Side-chain changes in a nanobody directed at HPr

The site on phosphocarrier protein HPr from an Opitutae bacterium posed a mixed chemical problem. An acidic loop lay beside strands bearing polar and hydrophobic side chains, so a binder had to cover nonpolar surface while accommodating charged groups. All structures and binding outcomes here were computed, and none was measured.

Target sequence: MSEPFDSEDLAIRTEQLVVVNEMGVHARPAAMVVRITNKYEGQIWVEKEGQDDRVNGKSIMGIMMLAAGPGSKLTIFTNSPQADELFAELRQLFAGKFQDG

Starting nanobody: QVQLVESGGGSVQAGGSLRLSCAASGNISSFYIVGWFRQAPGKEREGVAALLPRPGTIYYADSVKGRFTVSLDNAKNTVYLQMNSLKPEDTALYYCAALGRLPPSGRVRISDFDYWGQGTQVTVSA

Here is the predicted structure of the unmutated complex.
Amino acid sequence: MSEPFDSEDLAIRTEQLVVVNEMGVHARPAAMVVRITNKYEGQIWVEKEGQDDRVNGKSIMGIMMLAAGPGSKLTIFTNSPQADELFAELRQLFAGKFQDG
Amino acid sequence: QVQLVESGGGSVQAGGSLRLSCAASGNISSFYIVGWFRQAPGKEREGVAALLPRPGTIYYADSVKGRFTVSLDNAKNTVYLQMNSLKPEDTALYYCAALGRLPPSGRVRISDFDYWGQGTQVTVSA
């Protein structure tokens, strides 16, 4: 049974992903991200490296507001108890260059 | 520069109550996490409660769940920890801390918190 946090671990996870597709995270990739993130409980926030903008990772408009172009590094913050599954799906999506795009 | 100042600590007998305050000099809702931590003599610092100011989600350590309550007053830039049914094992130096930047990857750990208060002592006698 997982705890909300302990003395050294707050059960809050981050993952850094890199945008590798040539068109960046426009409307269609953003929708694909949100389809994944909305499957999981908890909050998901996304921040683009070099900017103080943080967006709701479950909002398609939020993801699009990042204006994440090729090479962008995105940090995903989540308190989901399903963080391992979430990150695995997002890694696959990003590594696959949003395959249908 | 953000500063955090705790207050409200003191001595009480078991079963008593105390309310701790953590006043921030900056906008407390801009943090990812605001947490309460404690350290008893000879022990490791441990998490007590955490608040995600947006949207207001709160987590408690199992040892305090049902006895402690966190709340946020955005207008005063202050987070409170209401401690009820206090036990001698709650005796510790209590810290407020805030996470302003996400670590790049991995778990968010106590060492990732950017801002720390000086602490306020809580002593619970049998």
């Amino acid at each position: 049974m997982s705890e909300p946090f302990d003395s050294e671990d707050l059960a809050i996870r981050t993952e850094q992903l890199v945008v590798v597709n040539e068109m960046g995270v426009h409307a269609r990739p953003a929708a694909m991200v949100v389809r994944i993130t909305n499957k999981y409980e908890g909050q998901i926030w996304v921040e683009k490296e070099g900017q103080d903008d943080r967006v709701n990772g479950k909002s398609i408009m939020g993801i699009m507001m990042l204006a994440a172009g090729p090479g962008s590094k995105l940090t995903i913050f989540t308190n989901s108890p399903q963080a391992d599954e979430l990150f695995a799906e997002l890694r696959q999506l990003f590594a696959g260059k949003f395959q249908d795009g | 520069q953000v500063q955090l100042v705790e207050s409200g600590g003191g001595s009480v007998q078991a079963g008593g109550s105390l309310r701790l305050s953590c006043a921030a000099s900056g906008n407390i809702s801009s943090f990812y996490i605001v947490g309460w931590f404690r350290q008893a003599p000879g022990k490791e610092r441990e998490g007590v409660a955490a608040l995600l100011p947006r949207p207001g989600t709160i987590y408690y350590a199992d040892s305090v769940k049902g006895r402690f309550t966190v709340s946020l007053d955005n207008a005063k830039n202050t987070v409170y920890l209401q401690m009820n049914s206090l036990k001698p094992e709650d005796t510790a130096l209590y810290y407020c801390a805030a996470l302003g930047r996400l670590p790049p990857s991995g778990r968010v750990r106590i060492s990732d918190f950017d801002y720390w208060g000086q602490g306020t002592q809580v002593t619970v006698s049998a």

Residues were numbered sequentially along each chain, without an antibody numbering scheme. Every change was made in the binder.

Changing Thr57 to Ala and Ile110 to Gly greatly improved predicted binding over the start. In CDR3, packing of Ile110 against target Glu8 gave way to a hydrogen bond between the two backbones, while Ala57 in CDR2 bonded to target Gln43 through its backbone. Binder Phe37 and Arg45 also reached Glu8, suggesting that less bulk let the acidic loop approach. Neither change was tested alone, and both entered the running best.

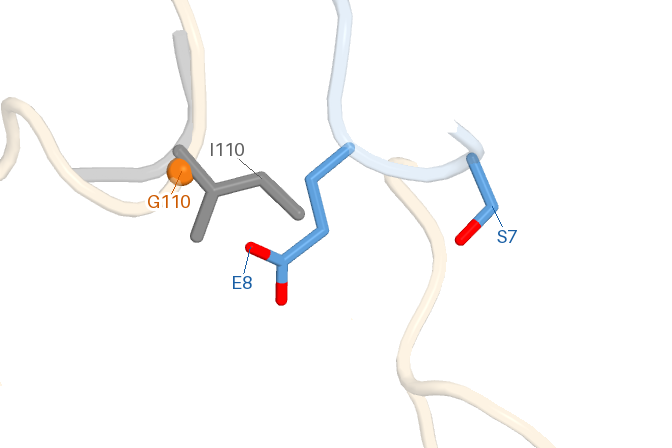
Ile110 to Gly near target Ser7 and Glu8, with the old side chain gray, the new one orange and target residues blue. Here and below, any dashes link polar atoms that lie close in one sampled model; a bond that most other predictions lack is treated as absent in the text.

With Ile58 to Thr, Gly110 to Ile and Asp114 to Asn, predicted binding was sharply reduced. No reliable complex emerged. Ile58 had rested against target Ile12 and Asn79, whereas Asp114 had no lasting partner, so lost hydrophobic packing or renewed bulk beside target Glu8 seemed the likelier causes.

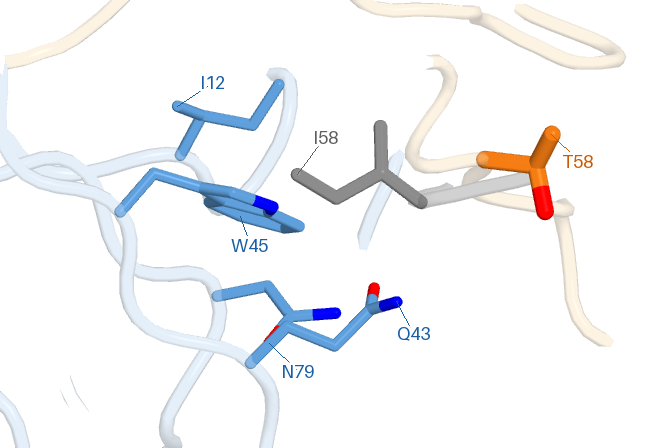
Ile58 to Thr near target Ile12, Gln43, Trp45 and Asn79.

The mutant combining Pro103 to Arg, Pro104 to Thr and Arg109 to His improved predicted binding and became the running best. Position 103 still only grazed target Thr14, but Thr104 gained packing and a backbone hydrogen bond with target Gln16. His109 exchanged salt bridges to target Glu3 and Asp6 for a hydrogen bond to Asp6 and packing against Asp6, Glu8 and Asp9. Close fit may have mattered more than opposite charge.

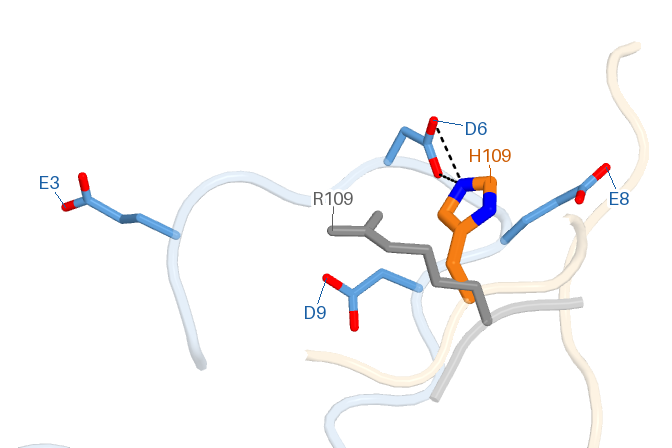
Arg109 to His among target Glu3, Asp6, Glu8 and Asp9.

Reverting Ala57 to Thr, Thr104 to Pro and His109 to Arg reduced predicted binding. Backbone bonds to target Gln43 and Gln16 survived. Arg109 formed a salt bridge with target Asp6 and bonded to the backbone of Pro4, but these perhaps did not replace the histidine's broader packing.

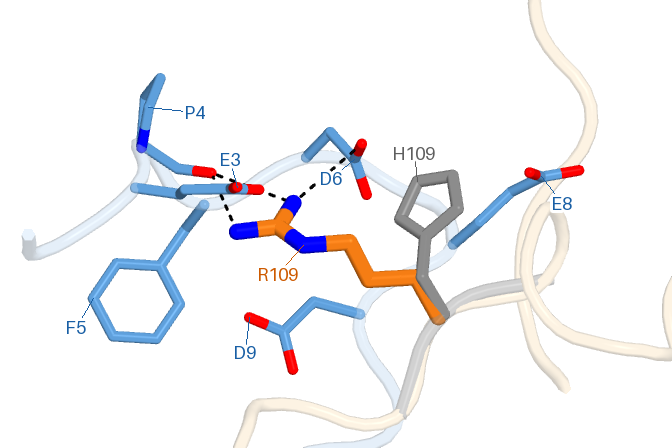
His109 to Arg near target Pro4, Asp6, Glu8 and Asp9.

Phe31 to Ile, Pro55 to Lys and Val108 to Met greatly reduced predicted binding, leaving the binder's placement uncertain. Pro55 had lain against target Trp45, and Val108 had paired its backbone with target Leu10 and Ile12. Long, flexible replacements may have unsettled either contact. Phe31 in CDR1 had only brushed target Arg54.

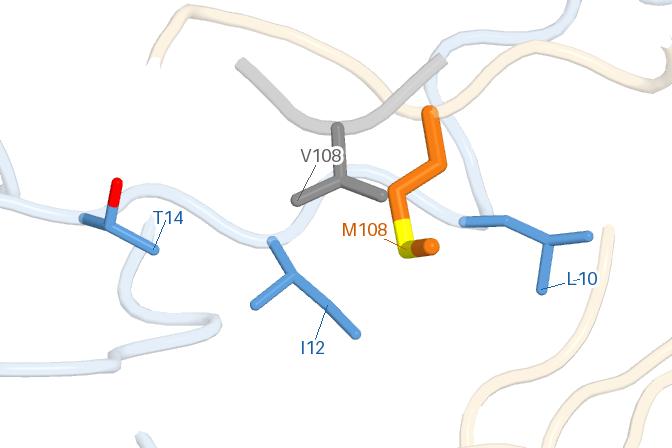
Val108 to Met beside target Leu10, Ile12 and Thr14.

When Tyr32 was changed to Trp and Gly110 to Val, predicted binding was strongly reduced. Trp32 retained contact with target Arg54 and Phe77, and Val110 kept the backbone bond to target Glu8. However, binder Arg45 lost its packing and salt bridge with Glu8, and binder His109 its hydrogen bond to target Asp6. A side chain at 110 may have disturbed these neighbors.

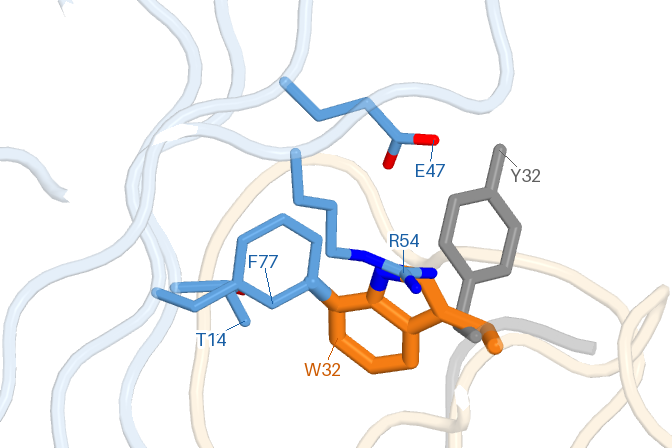
Tyr32 to Trp near target Glu47, Arg54 and Phe77.

A mutant carrying Ile58 to Asn, Gly106 to Leu and Phe113 to Gly showed greatly reduced predicted binding. Its complex could not be modelled reliably. The changes removed hydrophobic side chains covering target Ile12 and Leu10 and added bulk where the binder backbone had bonded to target Thr14, any of which could have contributed.

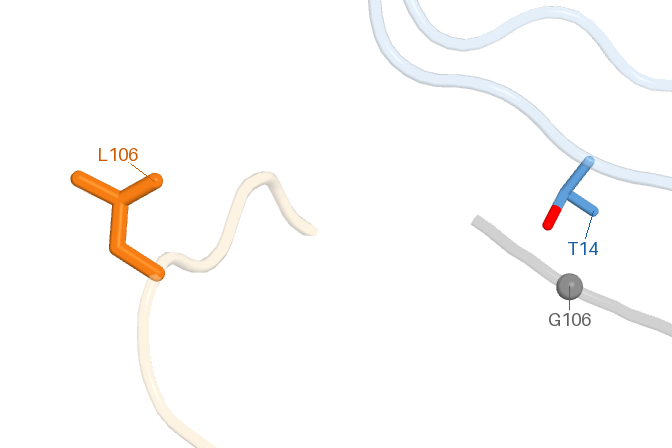
Gly106 to Leu beside target Thr14, overlaid on the earlier design's pose.

Ser29 to Leu, Thr104 to Pro and Gly110 to Arg together reduced predicted binding severely, with no dependable pose. Ser29 had lacked a stable contact, and proline at 104 had been accommodated before. Crowding by Arg110 was thus a plausible cause, despite its charge complementing target Glu8.

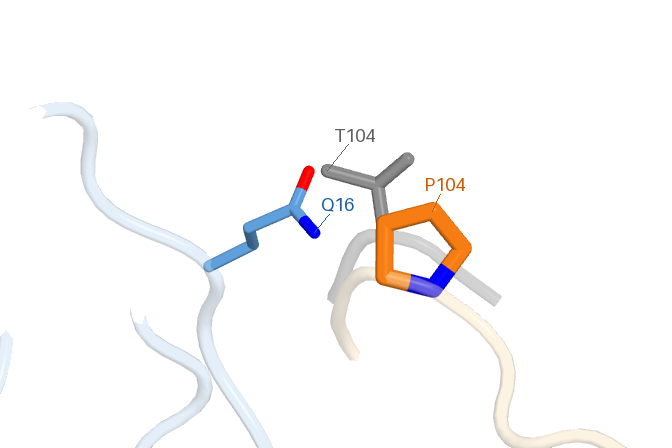
Thr104 to Pro beside target Gln16.

After Tyr32 to Phe, Tyr59 to Leu and Leu102 to Met, predicted binding was greatly reduced. Tyr59 had spanned target Leu10, Ala11 and Ile12, whereas leucine touched Ile12 and Asn79. Phe32 still met target Phe77, but position 102 shifted from that ring to target Thr14. Binder Ile33 also left Ile12, and binder Arg54 lost its salt bridge to target Asp53, suggesting a wider loss of fit.

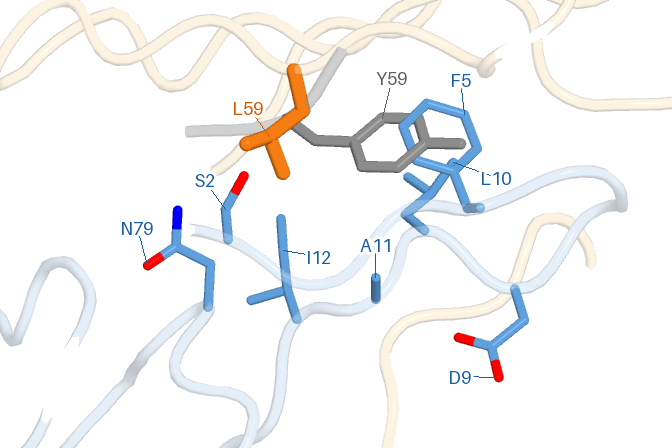
Tyr59 to Leu near target Leu10, Ala11, Ile12 and Asn79.

Tyr32 to Glu, Ile33 to Leu and Phe113 to Leu left predicted binding essentially unchanged, and the running best stood. Glu32 gave up packing against target Phe77 and formed a salt bridge with target Arg54, although close to the like-charged Glu47. Leu113 no longer held target Leu10, but position 33 moved there from target Ile12, possibly compensating.

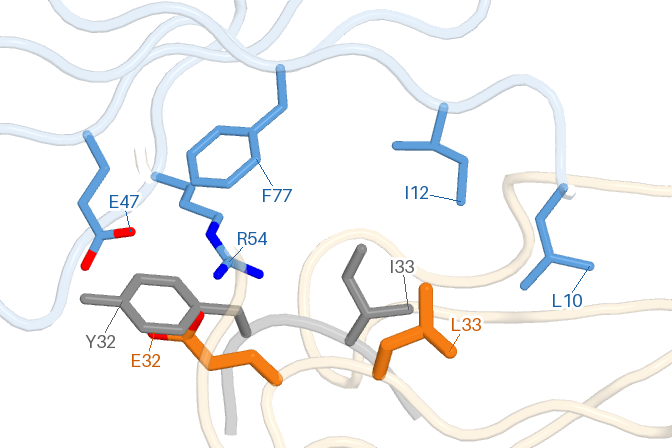
Tyr32 to Glu and Ile33 to Leu with target Leu10, Ile12, Glu47, Arg54 and Phe77.

Pairing Arg103 to Gln with Phe113 to Gly sharply reduced predicted binding. No trustworthy arrangement was found. Because Arg103 had scarcely reached target Thr14, the likelier cause was removal of the ring covering target Leu10, perhaps compounded by glycine's flexibility.

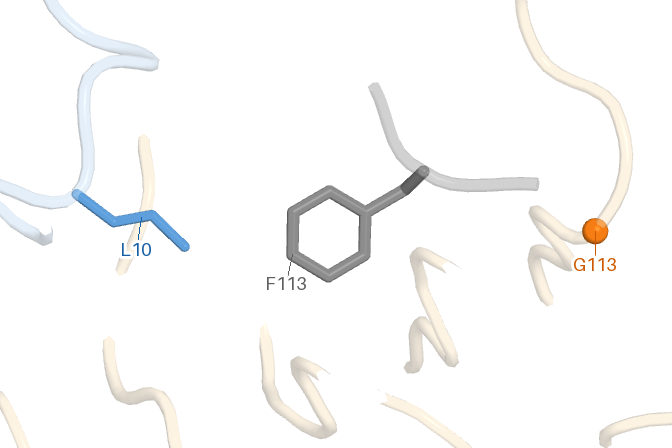
Phe113 to Gly beside target Leu10, overlaid on the earlier design's pose.

For Ala57 to Thr with His109 to Arg, predicted binding was reduced. Thr57 preserved the backbone bond to target Gln43, while Arg109 only skimmed target Asp6 and Asp9, where histidine had fitted closely. The contacts pointed toward position 109 but did not exclude 57.

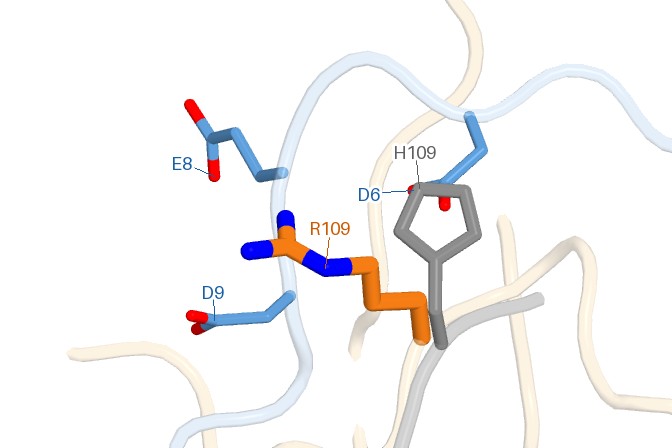
His109 to Arg beside target Asp6, Glu8 and Asp9.

Ile58 to Leu and Val108 to Ile left predicted binding about level and were not carried forward. Both residues kept their backbone bonds and their packing against target Ile12. Leu58 additionally reached target Gln43, and Ile108 target Thr14. Similar aliphatic side chains appeared to be tolerated at both positions.

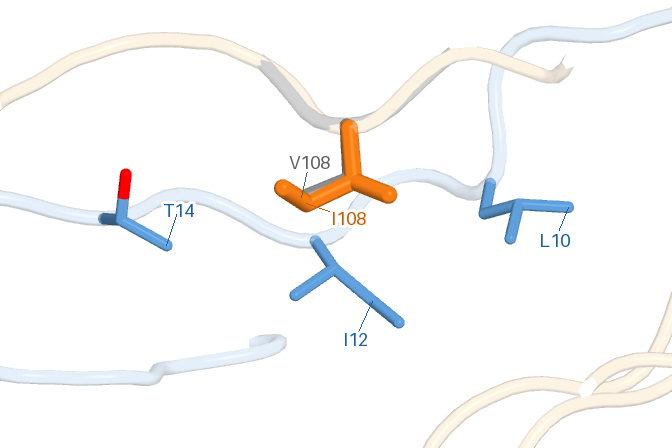
Val108 to Ile beside target Leu10, Ile12 and Thr14.

With Ile33 to Asn, Val108 to Arg and Gly110 to Tyr, predicted binding was greatly reduced, and the binder could not be placed reliably. Ile33 and Val108 had both rested against target Ile12, a nonpolar surface probably ill suited to polar or charged replacements. Tyr110 may also have crowded target Glu8.

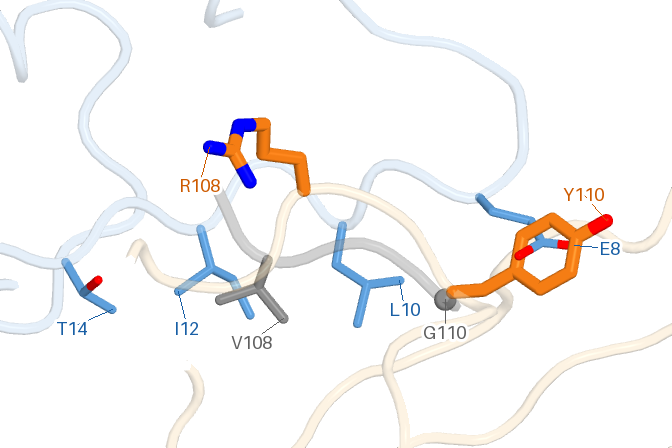
Val108 to Arg and Gly110 to Tyr near target Glu8, Leu10, Ile12 and Thr14, overlaid on the earlier design's pose.

Combining Arg103 to Val, Thr104 to Pro and Val108 to Ile improved predicted binding, giving a new running best. Val103 made a backbone hydrogen bond to target Thr14, which arginine had only grazed. Pro104 paired with the backbone of target Glu15 as well as Gln16, and Ile108 extended its packing from target Ile12 to Thr14. Since Pro104 and Ile108 had appeared in mutants that brought no gain, the benefit may have depended on Val103 or on the combination.

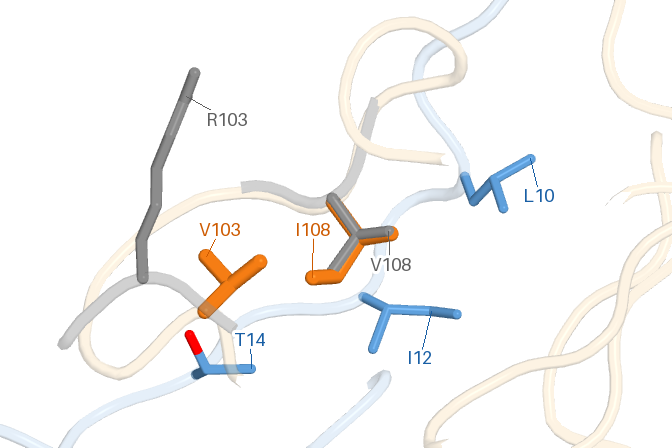
Val108 to Ile and Arg103 to Val with target Leu10, Ile12 and Thr14.

Tyr59 to His, Ile108 to Val and Phe113 to Tyr strongly reduced predicted binding. Tyr113 still covered target Leu10, but His59 no longer reached target Ile12, and Val108 lost packing against target Thr14 and the backbone bond to Leu10. Binder Pro104 also lost its bonds to target Glu15 and Gln16, suggesting that CDR3 had loosened.

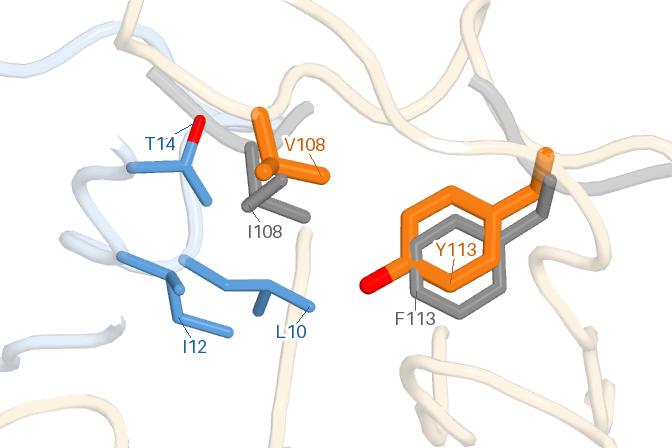
Ile108 to Val and Phe113 to Tyr with target Leu10, Ile12 and Thr14.

The best design overall differed from the start by Thr57 to Ala, Pro103 to Val, Val108 to Ile, Arg109 to His and Ile110 to Gly. Its interface was confidently modelled, and its predicted binding was greatly improved.

Final nanobody: QVQLVESGGGSVQAGGSLRLSCAASGNISSFYIVGWFRQAPGKEREGVAALLPRPGAIYYADSVKGRFTVSLDNAKNTVYLQMNSLKPEDTALYYCAALGRLVPSGRIHGSDFDYWGQGTQVTVSA

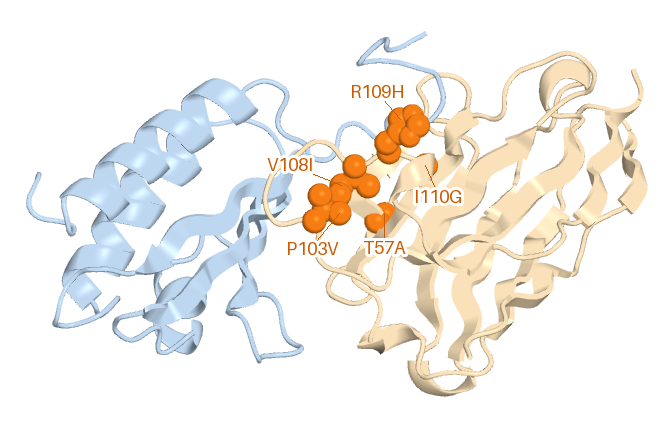
The final complex, with the target pale blue, the binder pale orange and side chains differing from the start as orange spheres.

The predictions favored a binder whose CDR3 backbone paired with the target between Glu8 and Gln16, with glycine at 106 and 110 and histidine rather than arginine at 109. They favored hydrophobic cover for target Leu10 and Ile12, supplied by branched aliphatic side chains at binder positions 33, 58 and 108 and by the rings of Tyr59 and Phe113. Although the changes were always tested in groups, the predictions argued against bulk at 106 or 110, polar or charged side chains facing target Ile12, replacement of Tyr59, and glycine at 113.